Client: How does a small helical binder grip a surface that mixes acidic loops with a helix bearing both greasy and basic side chains? My target is a HEPN domain-containing protein from Tenderia, possibly just one domain of it.

The target sequence is: MALQLDDYILGESDELLMLDSSEDCSAAVLALTQQAKRSLDIFSHSLDRRVYNGQALYSAALKLATYSRYSQIRIILKDSTDAVKRGSRLVELSHRLSSRVLMRKPPLEYRDFAEEFVIADDVGLLRRKLATRYAGEFSFYEPLTCRQLKKFFDECWEKSAPDPDLRRLHL

My starting minibinder is: HSSSSKSSAELLEDLMAAMAYFAAAIRALEKHEKKNKGDGSGKSRKRQERLERRVAKSRRDLMEAMLAFLSQ

Here is the predicted structure of the unmutated complex.
Amino acid sequence: MALQLDDYILGESDELLMLDSSEDCSAAVLALTQQAKRSLDIFSHSLDRRVYNGQALYSAALKLATYSRYSQIRIILKDSTDAVKRGSRLVELSHRLSSRVLMRKPPLEYRDFAEEFVIADDVGLLRRKLATRYAGEFSFYEPLTCRQLKKFFDECWEKSAPDPDLRRLHL
Amino acid sequence: HSSSSKSSAELLEDLMAAMAYFAAAIRALEKHEKKNKGDGSGKSRKRQERLERRVAKSRRDLMEAMLAFLSQ
Repeated sequence: MALQLDDYILGESDELLMLDSSEDCSAAVLALTQQAKRSLDIFSHSLDRRVYNGQALYSAALKLATYSRYSQIRIILKDSTDAVKRGSRLVELSHRLSSRVLMRKPPLEYRDFAEEFVIADDVGLLRRKLATRYAGEFSFYEPLTCRQLKKFFDECWEKSAPDPDLRRLHL
Repeated sequence: HSSSSKSSAELLEDLMAAMAYFAAAIRALEKHEKKNKGDGSGKSRKRQERLERRVAKSRRDLMEAMLAFLSQ
């Protein structure tokens, strides 16, 4: 059964939704990004193409990144190999809007962190306990869990640096 | 929260955040009710219900944070 998100509102709808396919994950990330007005934080192992490389997500991310002078997208990407080899719309966007769409590679101390998550406006959450699987949970209103994951994300972000393999693709 | 070994300072921070989220949920509901001018349209009622559920969730989250803090 396809995931139906038309009636859900970021920051207001408290339902916990279960994901079990790449299509579900893609729809969830898109819905969060389309409704976000301030921020999107992505912690991803590989920026899985089935989840993150759709044209609709690129367009929503561009709109978010240009929504205001304070809006920002931050992506922690552990393994850029596939993005470099096959290209990535979000990597392209980070080069086009480098002050608003930021990508960093985390240090090796995070290599054993198995989860993948997306936080929108500090309240919307997609969380997959194993980045190697599409099973996950998603909600448009999880402020306390988002706060906790945001602390983890920010700590990792401060220790992370631009990935040399991605940094110069637009020279 | 899935963490089982939070410090007293962390539990207090969680409690303060839960209080702020609850207050924000209340303010959002009150703002909607003021703008509603008595209009009972389907869209207005649907939003009212979402905002009421958000208040209920934020109240539960606050209660959990309070119990965690008090049981340290």

Consultant: Charged and nonpolar groups need different partners, and one fold has to position them all. Every structure and binding outcome here is computed, not measured. The starting design has no reliable pose. We compare each variant with the template, meaning the best design so far.

Client: I'm thinking about Asp14Trp/Tyr21Phe in the binder's first helix. Worth it?

Consultant: Probably, yes. A large gain in binding is predicted. A defined pose appears, with Trp14 against the target's Leu144, Thr145 and Gln148, and Phe21 against its Pro143, Leu144 and Arg147. Shedding a charge and a hydroxyl plausibly suits this partly nonpolar patch, though neither swap can take sole credit. This becomes the template.

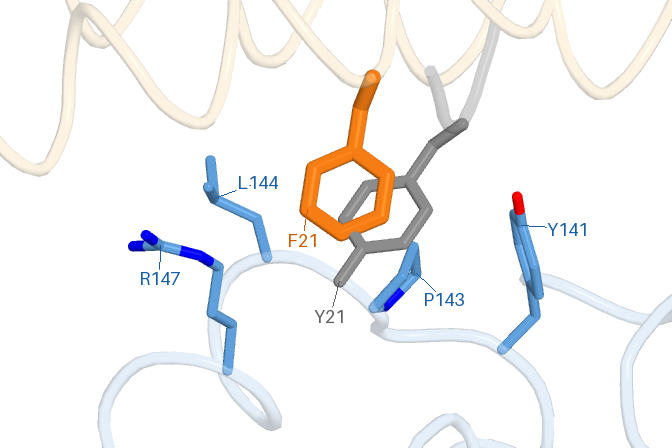
Tyr21Phe beside the target's Tyr141, Pro143, Leu144 and Arg147, with the old side chain gray, the new one orange and target residues blue. Throughout, dashed lines are the polar contacts of just the one model drawn; only those that persist from model to model count as bonds in the text.

Client: Trp14Asn/Ala28Lys/Arg54Ala: good idea or bad idea?

Consultant: Good idea; predicted affinity rises. Asn14 gives up the target's Thr145, keeps Leu144 and hydrogen-bonds to Gln148. Further along the first helix, Lys28 forms a salt bridge with the target's Glu12, where alanine had no lasting contact. In the second helix, Ala54 loses arginine's hydrogen bond to the target's Gly11 backbone but still rests on Tyr141.

Meanwhile the binder's Arg47 and Leu51 gain contact with Glu12, and its Arg50 with the target's Ile9. A closer fit to the acidic loop may explain the gain. All three swaps enter the template.

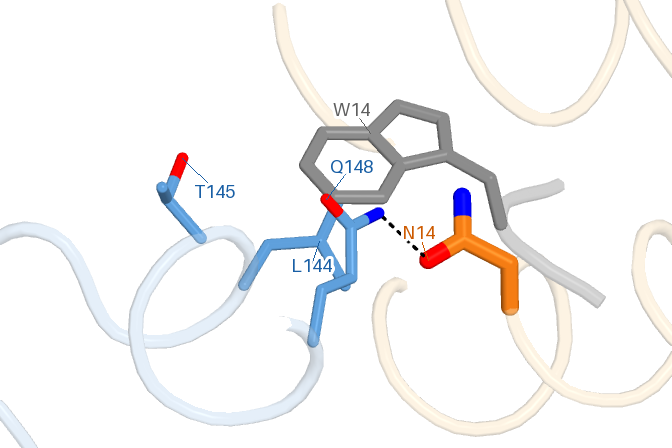
Trp14Asn with the target's Leu144, Thr145 and Gln148.

Client: Does Ala17Leu/Lys57Arg make the association less stable?

Consultant: Yes, it is predicted to be much less stable, with no dependable pose. In the template, first-helix Ala17 sits against the target's Arg147, while second-helix Lys57 lies along the target's Asp14 and Tyr141 and pairs with Glu142. Either larger side chain might crowd its site, even though arginine preserves the charge. The template stays.

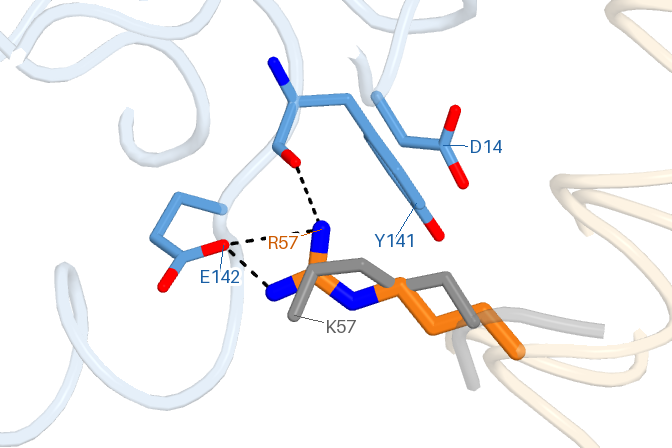
Lys57Arg with the target's Asp14, Tyr141 and Glu142.

Client: Summarise the binding consequence of Glu13Arg/Asn14Gln.

Consultant: Sharply reduced binding is predicted. The binder adopts another pose, where neither first-helix position holds a lasting contact. Its Glu13 loses salt bridges to the target's Arg147 and Lys151, and Asn14's contacts with Leu144 and Gln148 go too. Arginine would plausibly be repelled by that basic patch, but the longer glutamine may share the blame. Neither is kept.

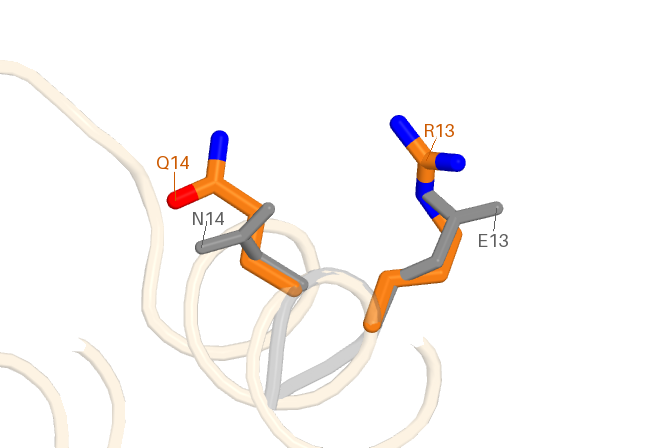
Glu13Arg/Asn14Gln, with the old binder laid onto the new pose and no target residue near enough to draw.

Client: Any binding benefit from Lys28Ala/Gln48Arg?

Consultant: None. It's a large predicted liability, and the pose becomes uncertain. Alanine cannot supply Lys28's salt bridge to the target's Glu12, whereas Gln48, in the second helix, has no regular contact to lose. That makes the missing lysine the likelier cause, without clearing Arg48. We keep the template.

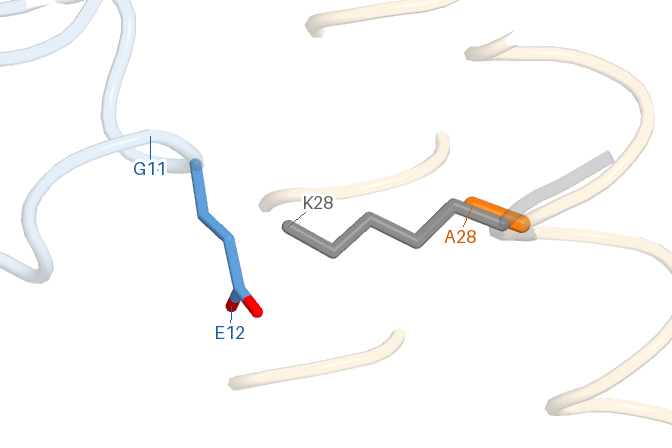
Lys28Ala near the target's Gly11 and Glu12, with the variant laid onto the template's pose.

Client: Would Phe21Leu be worth making?

Consultant: Probably not; binding is predicted to fall steeply. Leucine still meets the target's Pro143 and Leu144 but no longer reaches Arg147, and added contact between the binder's Lys57 and the target's Glu142 doesn't compensate. This lone swap suggests that greasiness is not enough: a broad, flat ring can also lie against arginine. Phe21 stays.

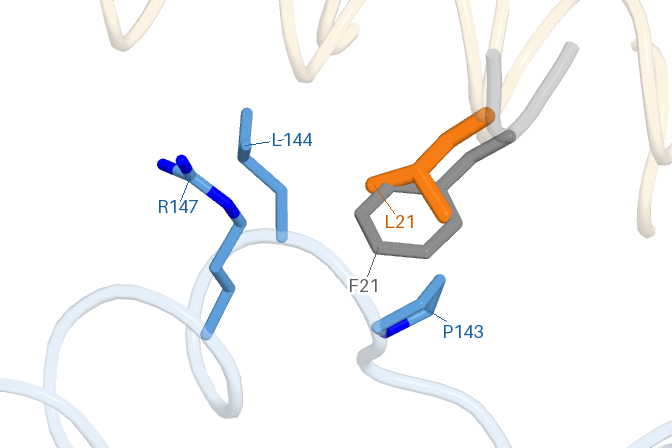
Phe21Leu with the target's Pro143, Leu144 and Arg147.

Client: Is Glu13Asp/Arg53Ile a good idea or a bad one?

Consultant: Bad idea; modelled binding drops sharply. The shorter Asp13 retains the salt bridge to the target's Arg147 but loses Lys151. In the second helix, Ile53 merely leans on the target's Asp14, where arginine pairs with Asp14 and Glu15. The binder's Lys57 again gains contact with the target's Glu142. Both swaps remove charge pairing, so either could be responsible, and we drop both.

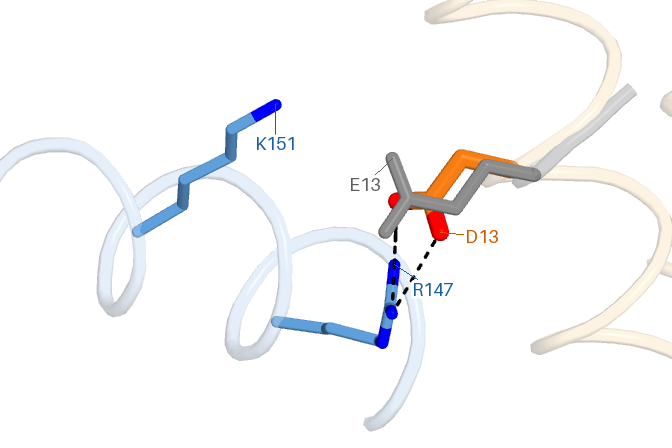
Glu13Asp with the target's Arg147 and Lys151.

Client: Does Asn14Phe/Ser58Phe destabilise the complex?

Consultant: Yes, severely in the prediction, leaving no trustworthy pose. Phenylalanine can replace neither Asn14's hydrogen bond to the target's Gln148 nor the one from second-helix Ser58 to the target's Tyr141. Since an earlier template accommodates tryptophan at 14, bulk there is an incomplete explanation; crowding at 58 may matter. The template is unchanged.

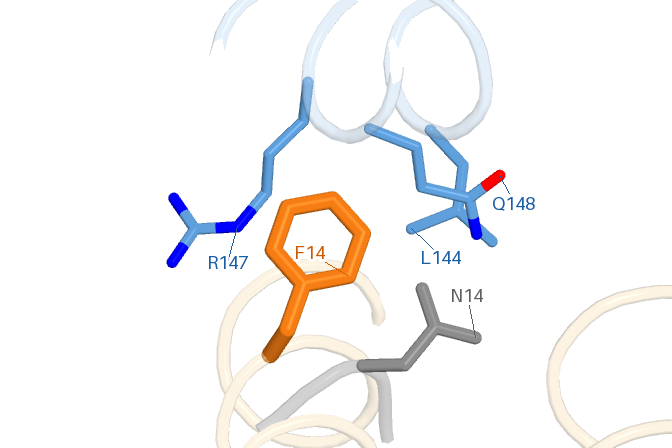
Asn14Phe near the target's Leu144, Arg147 and Gln148, with the variant laid onto the template's pose.

Client: Sum up what Ala54Lys does to binding.

Consultant: Greatly reduced binding is expected. Lysine keeps alanine's contact with the target's Tyr141 and adds a hydrogen bond to the Gly11 backbone. But the pose shifts, and the binder's Lys28 and Arg47 lose their salt bridges to the target's Glu12. The local gain seems to cost more elsewhere, so Ala54 remains.

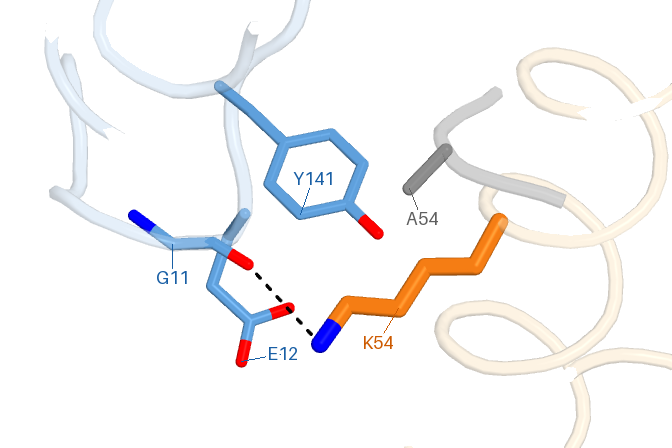
Ala54Lys with the target's Gly11, Glu12 and Tyr141.

Client: Any benefit from Ala54Gln?

Consultant: No, a large loss is predicted. Glutamine likewise touches the target's Tyr141 and bonds to the Gly11 backbone, while the binder's Lys28 lets go of Glu12 and its Arg50 leaves Ile9. Glutamine is neutral, so length looks like the shared problem. Arginine, lysine and glutamine all reach Gly11, and all belong to designs predicted to bind less well than this template. We keep alanine.

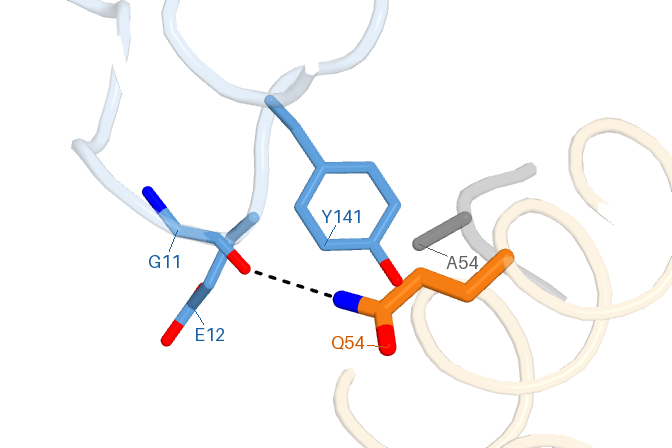
Ala54Gln with the target's Gly11, Glu12 and Tyr141.

Client: I'm considering Ala56Gly. Worth it?

Consultant: Probably, yes. Binding is predicted to improve. Neither residue at this second-helix position makes lasting contact with the target, so the contacts don't explain the gain, and glycine usually weakens helices. Gly56 joins the template.

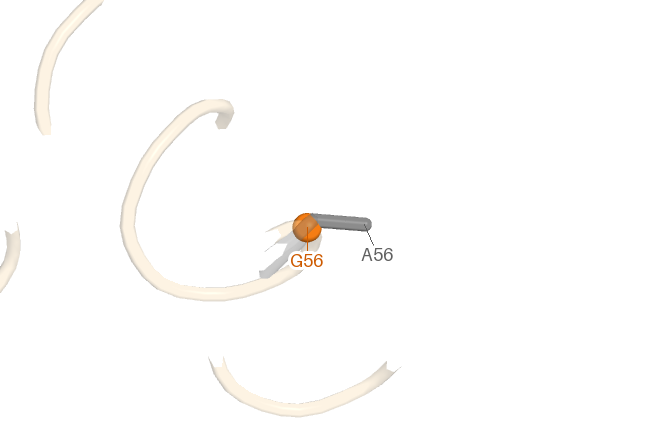
Ala56Gly, with no target residue close enough to draw.

Client: Asn14Pro/Glu33Leu: good or bad for binding?

Consultant: Bad; predicted binding falls a long way, and no clear pose emerges. Proline cannot make Asn14's hydrogen bond to the target's Gln148, and it may distort the first helix beside Leu144. Glu33, later in that helix, has no stable target contact. Proline is the natural suspect, though it isn't isolated. Both are left out.

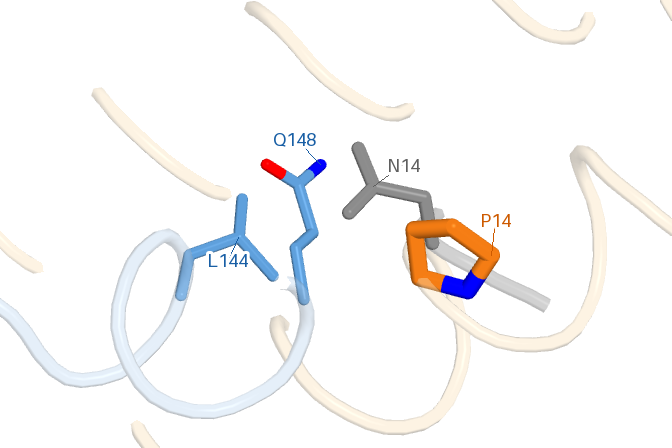
Asn14Pro with the target's Leu144 and Gln148.

Client: Is the association less stable with His1Tyr/Arg50His/Lys57Trp?

Consultant: Yes, far less stable by prediction, with the pose unresolved. His1, at the binder's loop tip, has no regular target contact. Second-helix Arg50, however, touches the target's Ile9 and pairs with Glu12, while Lys57 touches Asp14 and Tyr141 and pairs with Glu142. Mostly neutral histidine and bulky tryptophan seem poor substitutes for flexible cations among these acids. The template stands.

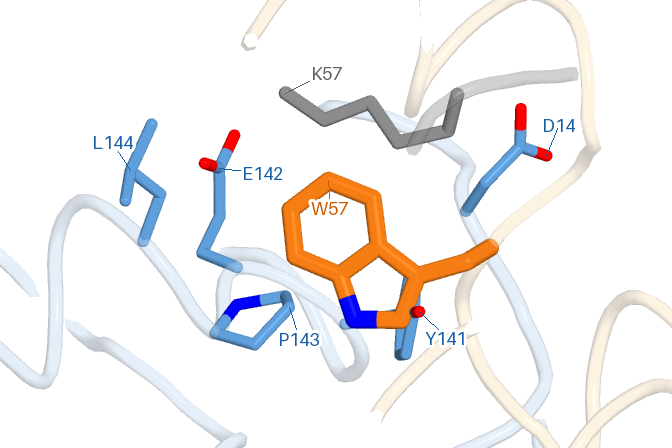
Lys57Trp near the target's Asp14, Tyr141, Glu142, Pro143 and Leu144, with the variant laid onto the template's pose.

Client: Summarise the effect of Ala25Thr/Lys28Gln.

Consultant: Much weaker predicted binding, with no settled pose. First-helix Ala25 only grazes the target's Tyr141, and branched threonine may fit poorly there. Gln28 is polar but lacks the charge for a salt bridge with the target's Glu12. Both variants that remove Lys28 lose the pose, which suggests it matters, although each carries another swap. Neither change is adopted.

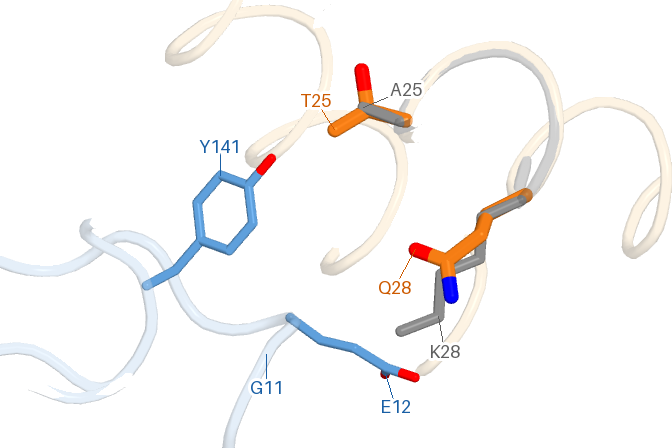
Ala25Thr/Lys28Gln near the target's Gly11, Glu12 and Tyr141, with the variant laid onto the template's pose.

Client: Does Ser7Thr/Arg59Glu bring any binding benefit?

Consultant: None; the predicted penalty is large. Neither loop position 7 nor second-helix position 59 engages the target steadily, before or after. Yet the binder's Arg60 loses its salt bridge to the target's Asp14. Glu59 might divert its neighbour or make the binder less attractive to the acidic loop, but that is inference. We stay with the template.

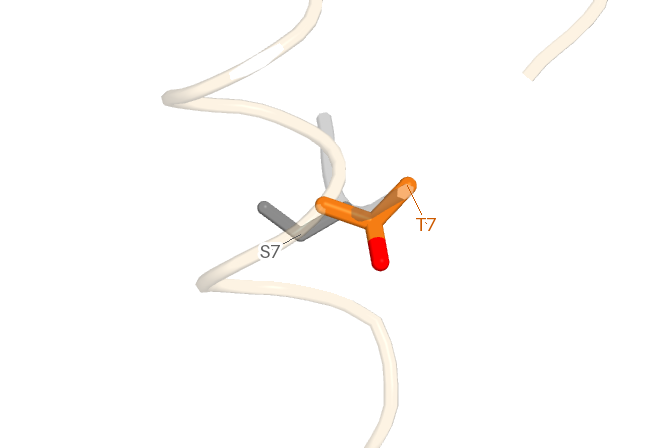
Ser7Thr, with no target residue within drawing range.

Client: What about Ser3Leu/Leu15Trp? Worth it?

Consultant: Probably, yes. A gain is predicted. Leu3, in the binder's opening loop, just brushes the target's Arg127 on a strand, where serine makes no lasting contact. First-helix position 15 has no steady target partner with either side chain. So little contact hardly explains the improvement. Both swaps enter the template.

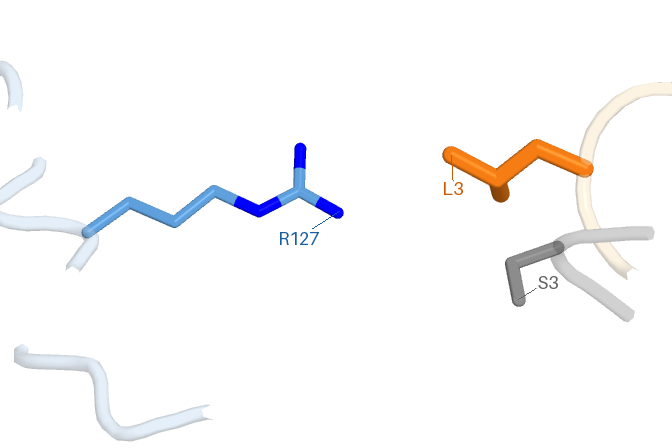
Ser3Leu with the target's Arg127.

Client: Which design is best overall?

Consultant: This latest template, which has a confident modelled interface and is predicted to bind far better than the start. It carries Ser3Leu/Asp14Asn/Leu15Trp/Tyr21Phe/Ala28Lys/Arg54Ala/Ala56Gly.

Its sequence is: HSLSSKSSAELLENWMAAMAFFAAAIRKLEKHEKKNKGDGSGKSRKRQERLERAVGKSRRDLMEAMLAFLSQ

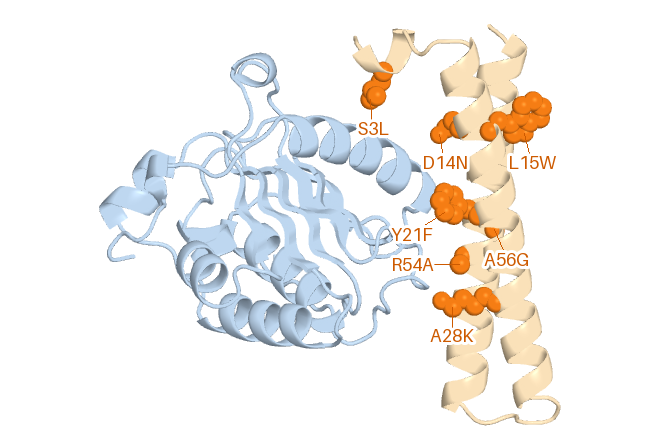
The whole final complex, with the target pale blue, the binder pale orange and side chains that differ from the start as orange spheres.

Client: So what does this target want from a binder?

Consultant: Against the target's helix, the predictions favor a phenylalanine ring at binder position 21, spanning Pro143, Leu144 and Arg147, with small alanines at 17 and 18. They also favor Asn14 bonding to the target's Gln148, and a long acid at 13, which in the final design pairs with Lys151.

Against the target's loops, they favor long cations: Lys28, Arg47 and Arg50 around its Glu12, Arg53 by its Asp14 and Glu15, Arg60 by its Asp14, and Lys57 by its Glu142. The binder's Leu51 also rests on Glu12, while small Ala54 and hydrogen-bonding Ser58 meet the target's Tyr141. The binder's Asp61 touches Leu144 but lies near the like-charged Glu142, an untested weak point.

The clearest things to avoid, from single swaps, are leucine at 21 and long side chains at 54. Combined swaps also argue against removing or reversing the paired charges, putting proline at 14, or crowding 17 and 58. Above all, the predictions favor preserving the network around the target's Glu12 over adding a hydrogen bond that disturbs it.